# A helical minibinder against a T9SS sorting domain

The starting design is a 92-residue helical minibinder set against the strands and loops of a T9SS type A sorting domain-containing protein from Lentimicrobium sp. All structures and outcomes here are computed, and none has been checked by experiment.

Target sequence: MDFQTGTDQQYPLFASQLNIFPNPVNASGNFSFNAPGSGTAELSLFDLAGKKVAHNSLPISTPGMRSLALNQVFGNLKAREGLYILEVKSDEFRVSGKAIIE

Starting binder: HLSKKKKEALFDKIIKRLVSTSSGYIGEIPKSEAPYKEIEEMVSINQLFFVHAVQDSGYVNLNSEEDRKLALVMLEKLKKALYKDFEEKKAQ

Predicted starting complex, target first:
Amino acid sequence: MDFQTGTDQQYPLFASQLNIFPNPVNASGNFSFNAPGSGTAELSLFDLAGKKVAHNSLPISTPGMRSLALNQVFGNLKAREGLYILEVKSDEFRVSGKAIIE
Amino acid sequence: HLSKKKKEALFDKIIKRLVSTSSGYIGEIPKSEAPYKEIEEMVSINQLFFVHAVQDSGYVNLNSEEDRKLALVMLEKLKKALYKDFEEKKAQ
Repeated sequence: MDFQTGTDQQYPLFASQLNIFPNPVNASGNFSFNAPGSGTAELSLFDLAGKKVAHNSLPISTPGMRSLALNQVFGNLKAREGLYILEVKSDEFRVSGKAIIE
Repeated sequence: HLSKKKKEALFDKIIKRLVSTSSGYIGEIPKSEAPYKEIEEMVSINQLFFVHAVQDSGYVNLNSEEDRKLALVMLEKLKKALYKDFEEKKAQ
């Protein structure tokens, strides 16, 4: 499965497959995404320089839509106010969204 | 909406900001035996920032074939600029 084969460029499609709400988001914010398969997902938050500032791994036992809280995944997130990318990646999929942390 | 020339100028401004913002972190990436994995990740994330910035601008429709083709060219330009900065800093 394979939203990507290496011959088709899907850069624009990567940009909007994960929803963050509310956005701007605070300590009680949430995000949702569709997991097309099972496996271990790596969840990461990146700052504007592309530096990873938070990370966690979660098992995906059942495919489908899910919602998670930022503080559940990353704990007491000590990120400064600003713009970030939240990425969820596994062997089978990659989704991301823009988070504005206030 | 914007002409192609003005869209290119917008994209160039976004690229310049992303490279400038990332330049400090690029200098921190280790020169060790696996430097390309970390630089690849940083480049990939910058490309996501580019796509989100372009979509959020409201001036570009990435569902349009014309805008999508231009954005793909600019994503490659961004990648090359980031790798160039990395190689220049690696040589220092």

The binder's second helix supplies most of the interface. Its I45, L48, F49 and H52 cover a largely hydrophobic patch around target F46 and I85, flanked by salt bridges from binder E41 to target K52 and binder D56 to target K98. The first helix meets the target's 47–51 loop, and the third rests on target Y11.

Each step edits the reference, the best design so far. Residues belong to the binder unless marked as the target's.

## S to R at position 22

Predicted affinity is about the same with this first-helix edit. S22 packs on target A49 and hydrogen-bonds to its backbone, whereas R22 lies against target L48. The pose shifts and N46 gains a hydrogen bond to the target L48 backbone, perhaps compensating. The reference is unchanged.

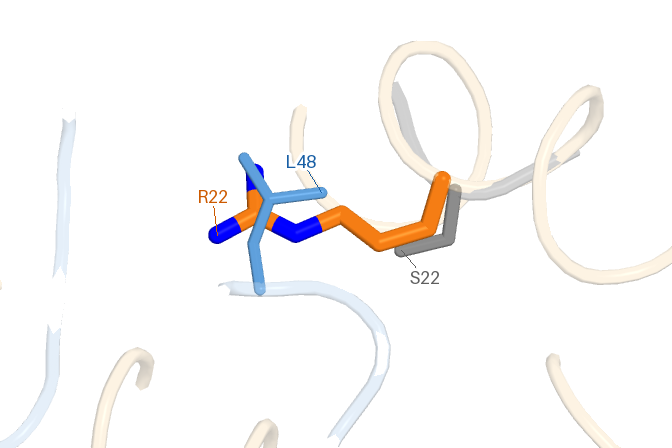
S to R at position 22 near target L48, with the old binder overlaid on the new pose; close-ups show old side chains in gray, new ones in orange and target residues in blue. The close-ups each come from a single predicted structure, whose polar contacts are dashed; the description keeps to bonds found in a majority of the models.

## Y to F at position 25

With F25, the modelled association deteriorates. Y25 spans target A49, G50 and K51, but phenylalanine retains only A49. Since only a hydroxyl is removed, this loop may prefer a ring with some polarity.

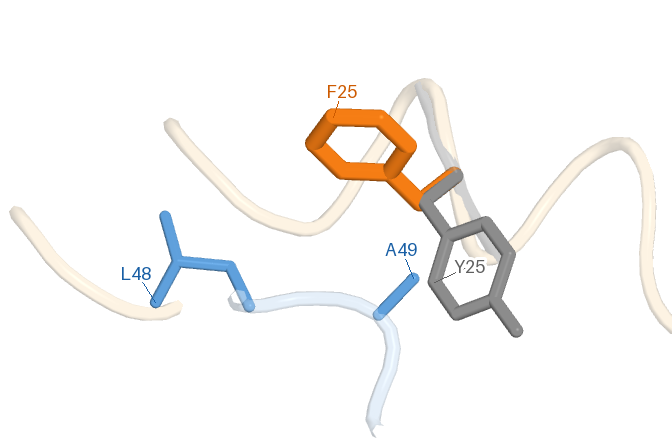
Y to F at position 25 near target L48 and A49, with the old binder overlaid on the new pose.

## M to F at position 42

Predicted binding drops with F42. In the second helix, M42 only grazes target A49 and G50. The ring packs on target A49, but S22 loses its own packing there, suggesting that one contact simply displaces another.

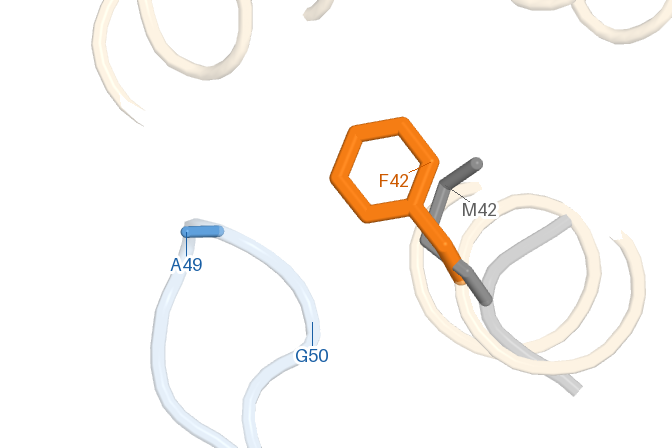
M to F at position 42 beside target A49 and G50.

## I to E at position 45

The computed result for E45 is a large loss of binding. I45 packs on target F46 and G50, while the variant has no dependable pose. A carboxylate probably pays too much for shedding its water against this nonpolar surface.

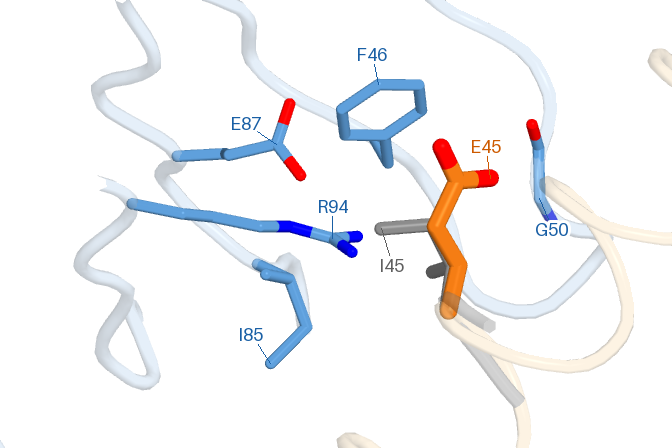
I to E at position 45 among target F46, G50, I85, E87 and R94.

## M to Q at position 42, L to Y at position 48, H to W at position 52

Predicted affinity for this variant falls sharply, and its placement is uncertain. L48 and H52 both pack on target I85 in the reference. Enlarging both may crowd that strand, although neither edit can be separated from Q42.

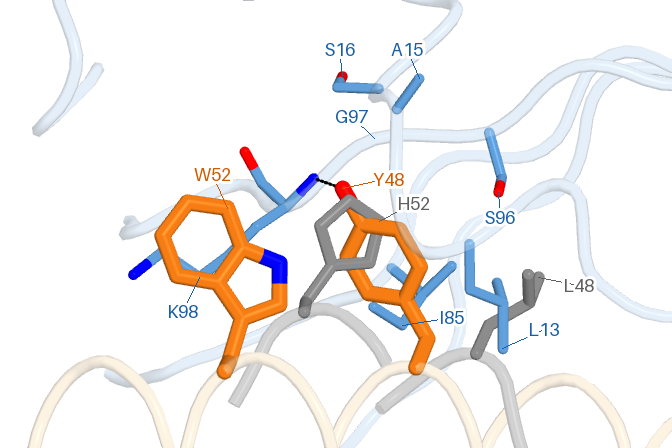
L to Y at position 48 and H to W at position 52 near target I85, S96, G97 and K98.

## Q to R at position 47

When R47 is introduced, modelled binding declines. Q47, in the second helix, has no stable partner, and arginine only brushes target D8. The pose moves, losing the hydrogen bond from S44 to target R94 and the packing of L72 on target Y11, which may explain the cost.

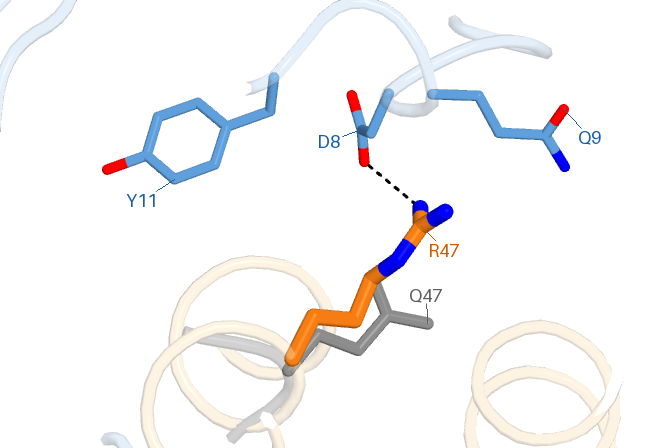
Q to R at position 47 near target D8, Q9 and Y11.

## E to K at position 41, F to S at position 49, Q to L at position 55

Predicted affinity is greatly diminished, and no reliable pose emerges. K41 reverses a charge paired with target K52, and S49 removes a ring seated against target D47, L48, L83, Y84 and I85. Either could be costly; Q55 has no steady contact to lose.

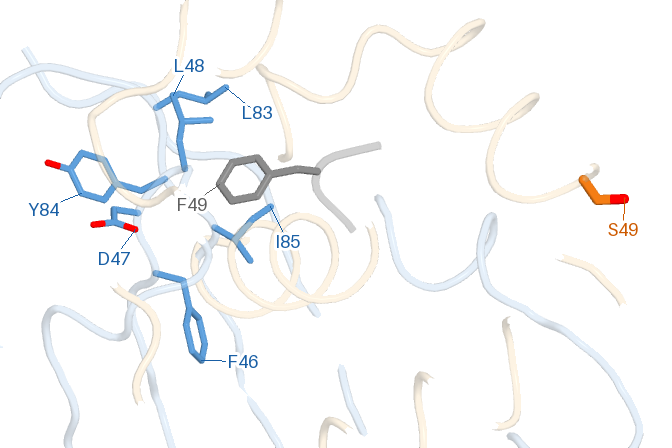
F to S at position 49 near target L48, L83, Y84 and I85, with the variant overlaid on the earlier pose.

## S to E at position 22

With E22, the computed association weakens and the pose becomes uncertain. Glutamate cannot donate a side-chain hydrogen bond as S22 might to the target A49 backbone. Length alone seems an unlikely cause, since arginine is tolerated.

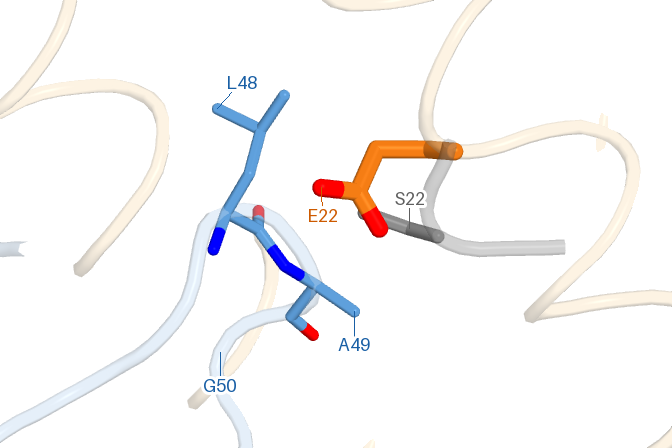
S to E at position 22 beside target L48, A49 and G50.

## D to W at position 56

Predicted binding drops with W56, and the binder cannot be placed with confidence. A bulky neutral ring cannot replace the salt bridge from D56 to target K98, a plausible source of the loss.

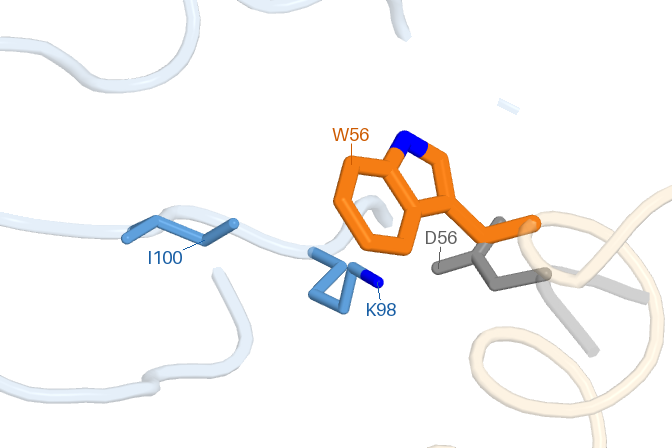
D to W at position 56 near target K98 and I100.

## Y to H at position 25, L to E at position 48, H to Y at position 52

For this trio, modelled binding improves. E48 keeps leucine's packing on target I85 while adding a salt bridge to target R94 and a hydrogen bond to target S96, although S44 loses its bond to target R94. H25 retains target A49 and K51, and Y52 retains target I85 and K98.

Glutamate appears to suit the border between nonpolar and charged surface, with methylenes for one and a carboxylate for the other. Its share of the gain is not isolated, and all three edits enter the reference.

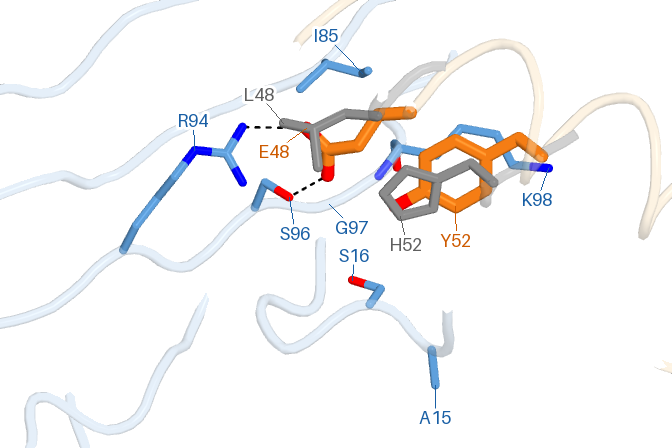
H to Y at position 52 and L to E at position 48 near target I85, R94, S96 and K98.

## P to A at position 30

Predicted affinity for the A30 variant goes up. Neither residue touches the target steadily, and S22 loses its hydrogen bond, so contacts do not explain the gain. Alanine may simply suit the first helix better than proline. The edit is carried forward.

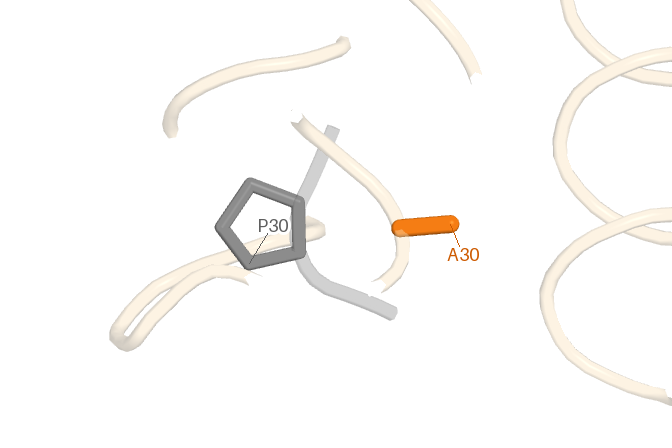
P to A at position 30, with no target residue close enough to draw.

## I to Y at position 45, Q to F at position 47, D to E at position 56

When these edits are introduced, computed binding declines steeply, leaving no trustworthy pose. Tyrosine may not fit where I45 meets target F46 and I85. However, F47 also adds bulk near target P12, and E56 lengthens the partner of target K98.

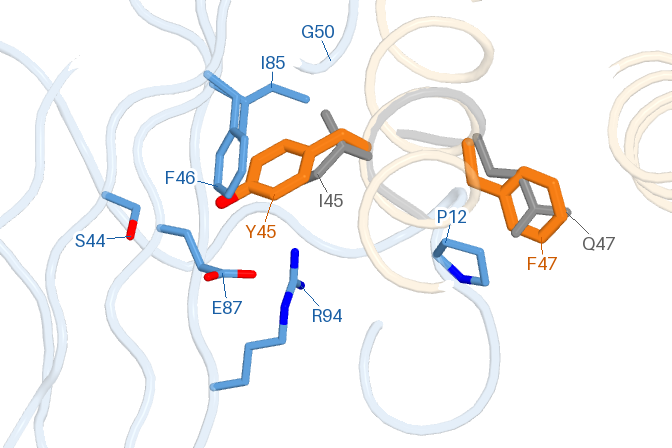
I to Y at position 45 and Q to F at position 47 near target P12, F46 and I85, with the variant overlaid on the earlier pose.

## F to M at position 49, R to E at position 68, L to H at position 75

Predicted affinity is diminished. M49 preserves most of the ring's contacts but misses target D47. In the third helix, E68 largely gives up arginine's packing on target L13 and F14, and H75 moves from target L13 to P12. Poorer packing in either region could be responsible.

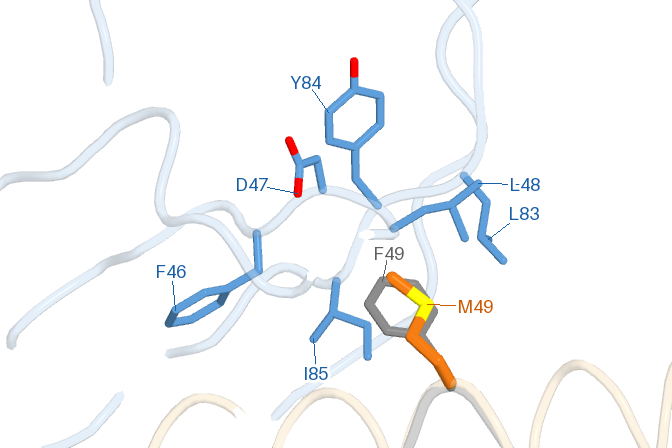
F to M at position 49 among target D47, L48, L83, Y84 and I85.

## E to R at position 48, F to A at position 49, L to K at position 72

With these edits, the modelled association deteriorates severely and the pose shifts. R48 loses the polar links to target R94 and S96, and A49 scarcely reaches target L48 and I85. K72 trades packing on target Y11 and L13 for a salt bridge to target D8, apparently too little compensation.

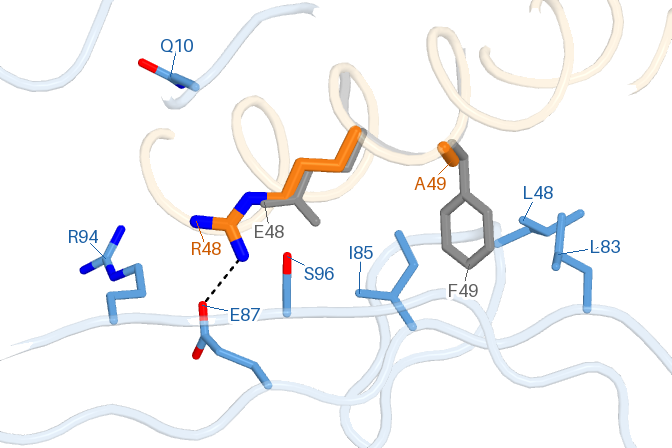
E to R at position 48 and F to A at position 49 near target L48, I85, R94 and S96.

## S to K at position 20, N to L at position 46, Y to F at position 52

Predicted binding stays about level, so the reference stands. Position 20 remains out of steady contact, and L46 packs on target G50, which asparagine only grazes. F52 keeps target I85 and K98 and adds G97, suggesting that the hydroxyl is dispensable.

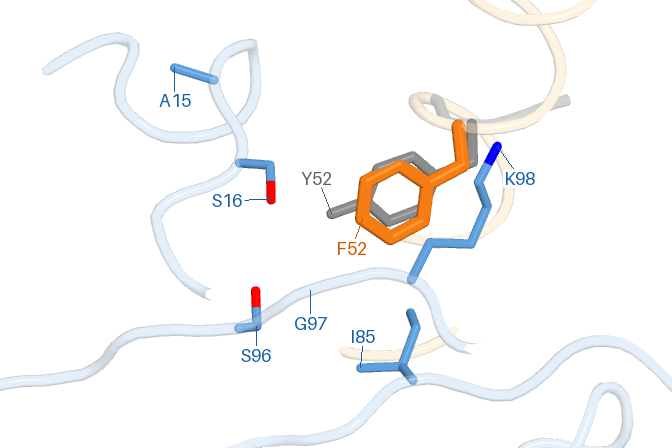
Y to F at position 52 near target I85, G97 and K98.

## S to L at position 22

The computed result for L22 is much weaker binding, with no settled pose. S22 fits against target A49, where branched leucine may be harder to accommodate than small serine or flexible arginine.

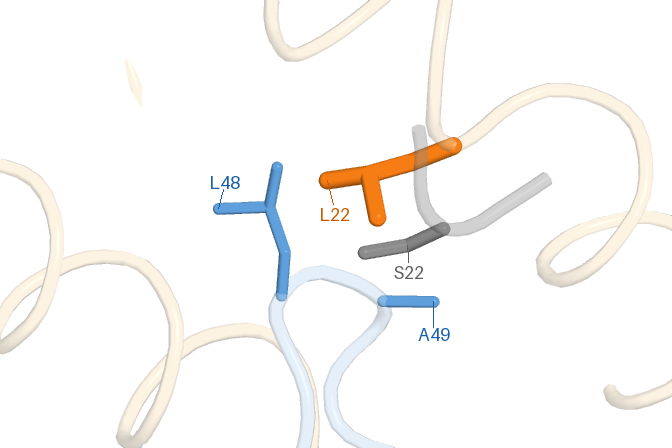
S to L at position 22 beside target L48 and A49.

## M to F at position 42, N to R at position 46, F to V at position 49

Predicted affinity for this variant goes far down, and its pose is unresolved. F42 and R46 add bulk near target G50, while V49 probably underfills the site around target L83, Y84 and I85. Their effects cannot be separated.

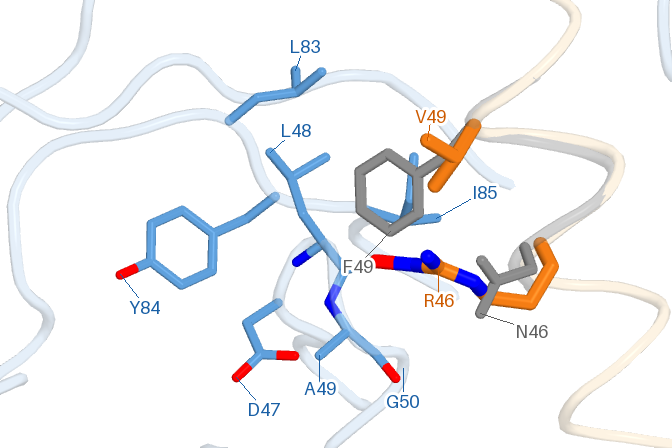
F to V at position 49 and N to R at position 46 near target L48, G50, L83 and I85.

## M to N at position 42, N to L at position 46, Q to E at position 55

When these edits are introduced, modelled binding improves, and all three are kept. N42 gives up methionine's packing on target G50, L46 only skims that loop, and E55 loses a faint contact with target L13.

The gain may instead come from the shifted pose. S22 regains its hydrogen bond to target A49, H25 reaches target G50, Q47 packs on target F14, and E41 escapes the like charge of target E87.

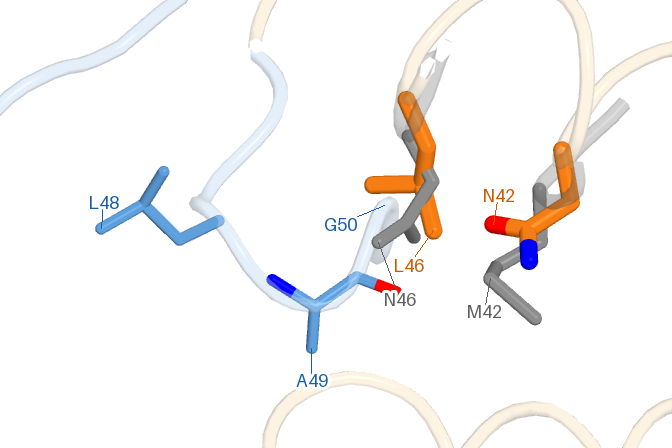
N to L at position 46 and M to N at position 42 beside target L48, A49 and G50.

## E to D at position 41, D to L at position 56, L to F at position 72

Predicted affinity is diminished. D41 loses a slight contact with target K89, and F72 packs on target F14 instead of Y11. L56 exchanges the salt bridge for packing on target L83, K98 and I100. The pose shifts and the S22 hydrogen bond disappears, so the added packing may not repay the polar losses.

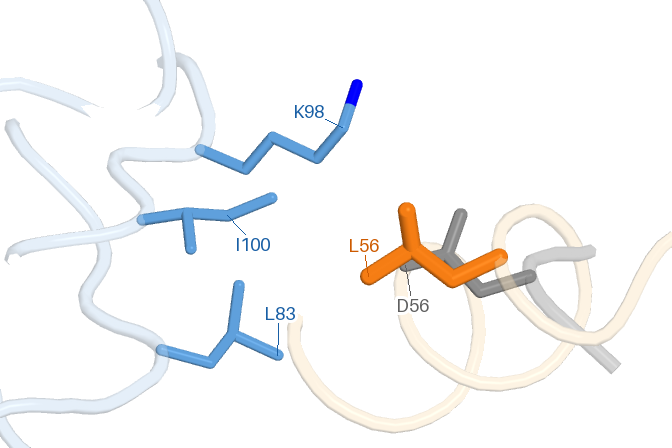
D to L at position 56 near target L83, K98 and I100.

## The resulting design

The best design carries H25, A30, N42, L46, E48, Y52 and E55. Its modelled interface is confident, and its predicted binding is far better than the starting design's.

Final binder: HLSKKKKEALFDKIIKRLVSTSSGHIGEIAKSEAPYKEIEENVSILQEFFVYAVEDSGYVNLNSEEDRKLALVMLEKLKKALYKDFEEKKAQ

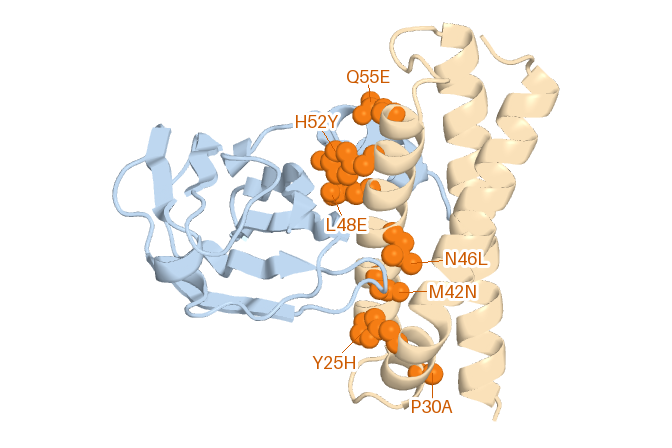
The final complex, with the target pale blue, the binder pale orange and side chains that differ from the start as orange spheres.

## What this target wants

The predictions favor a nonpolar center, with I45 on target F46 and I85 and F49 against the target's 47–48 and 83–85 segments. Every variant replacing either fares worse, although position 49 is only ever edited in combination. Beside them, the favored design has a ring at position 52, E48 paired with target R94 and S96, and D56 paired with target K98.

At the target's 47–51 loop, the predictions favor serine at position 22 and a polar ring at position 25. V51, L62 and L72 cover target Y11, and alanine is preferred to proline at position 30.

They argue against glutamate at position 45, leucine or glutamate at 22, phenylalanine at 25 or 42, arginine at 47 and tryptophan at 56. A new contact seems worthwhile only when it does not cost better ones elsewhere.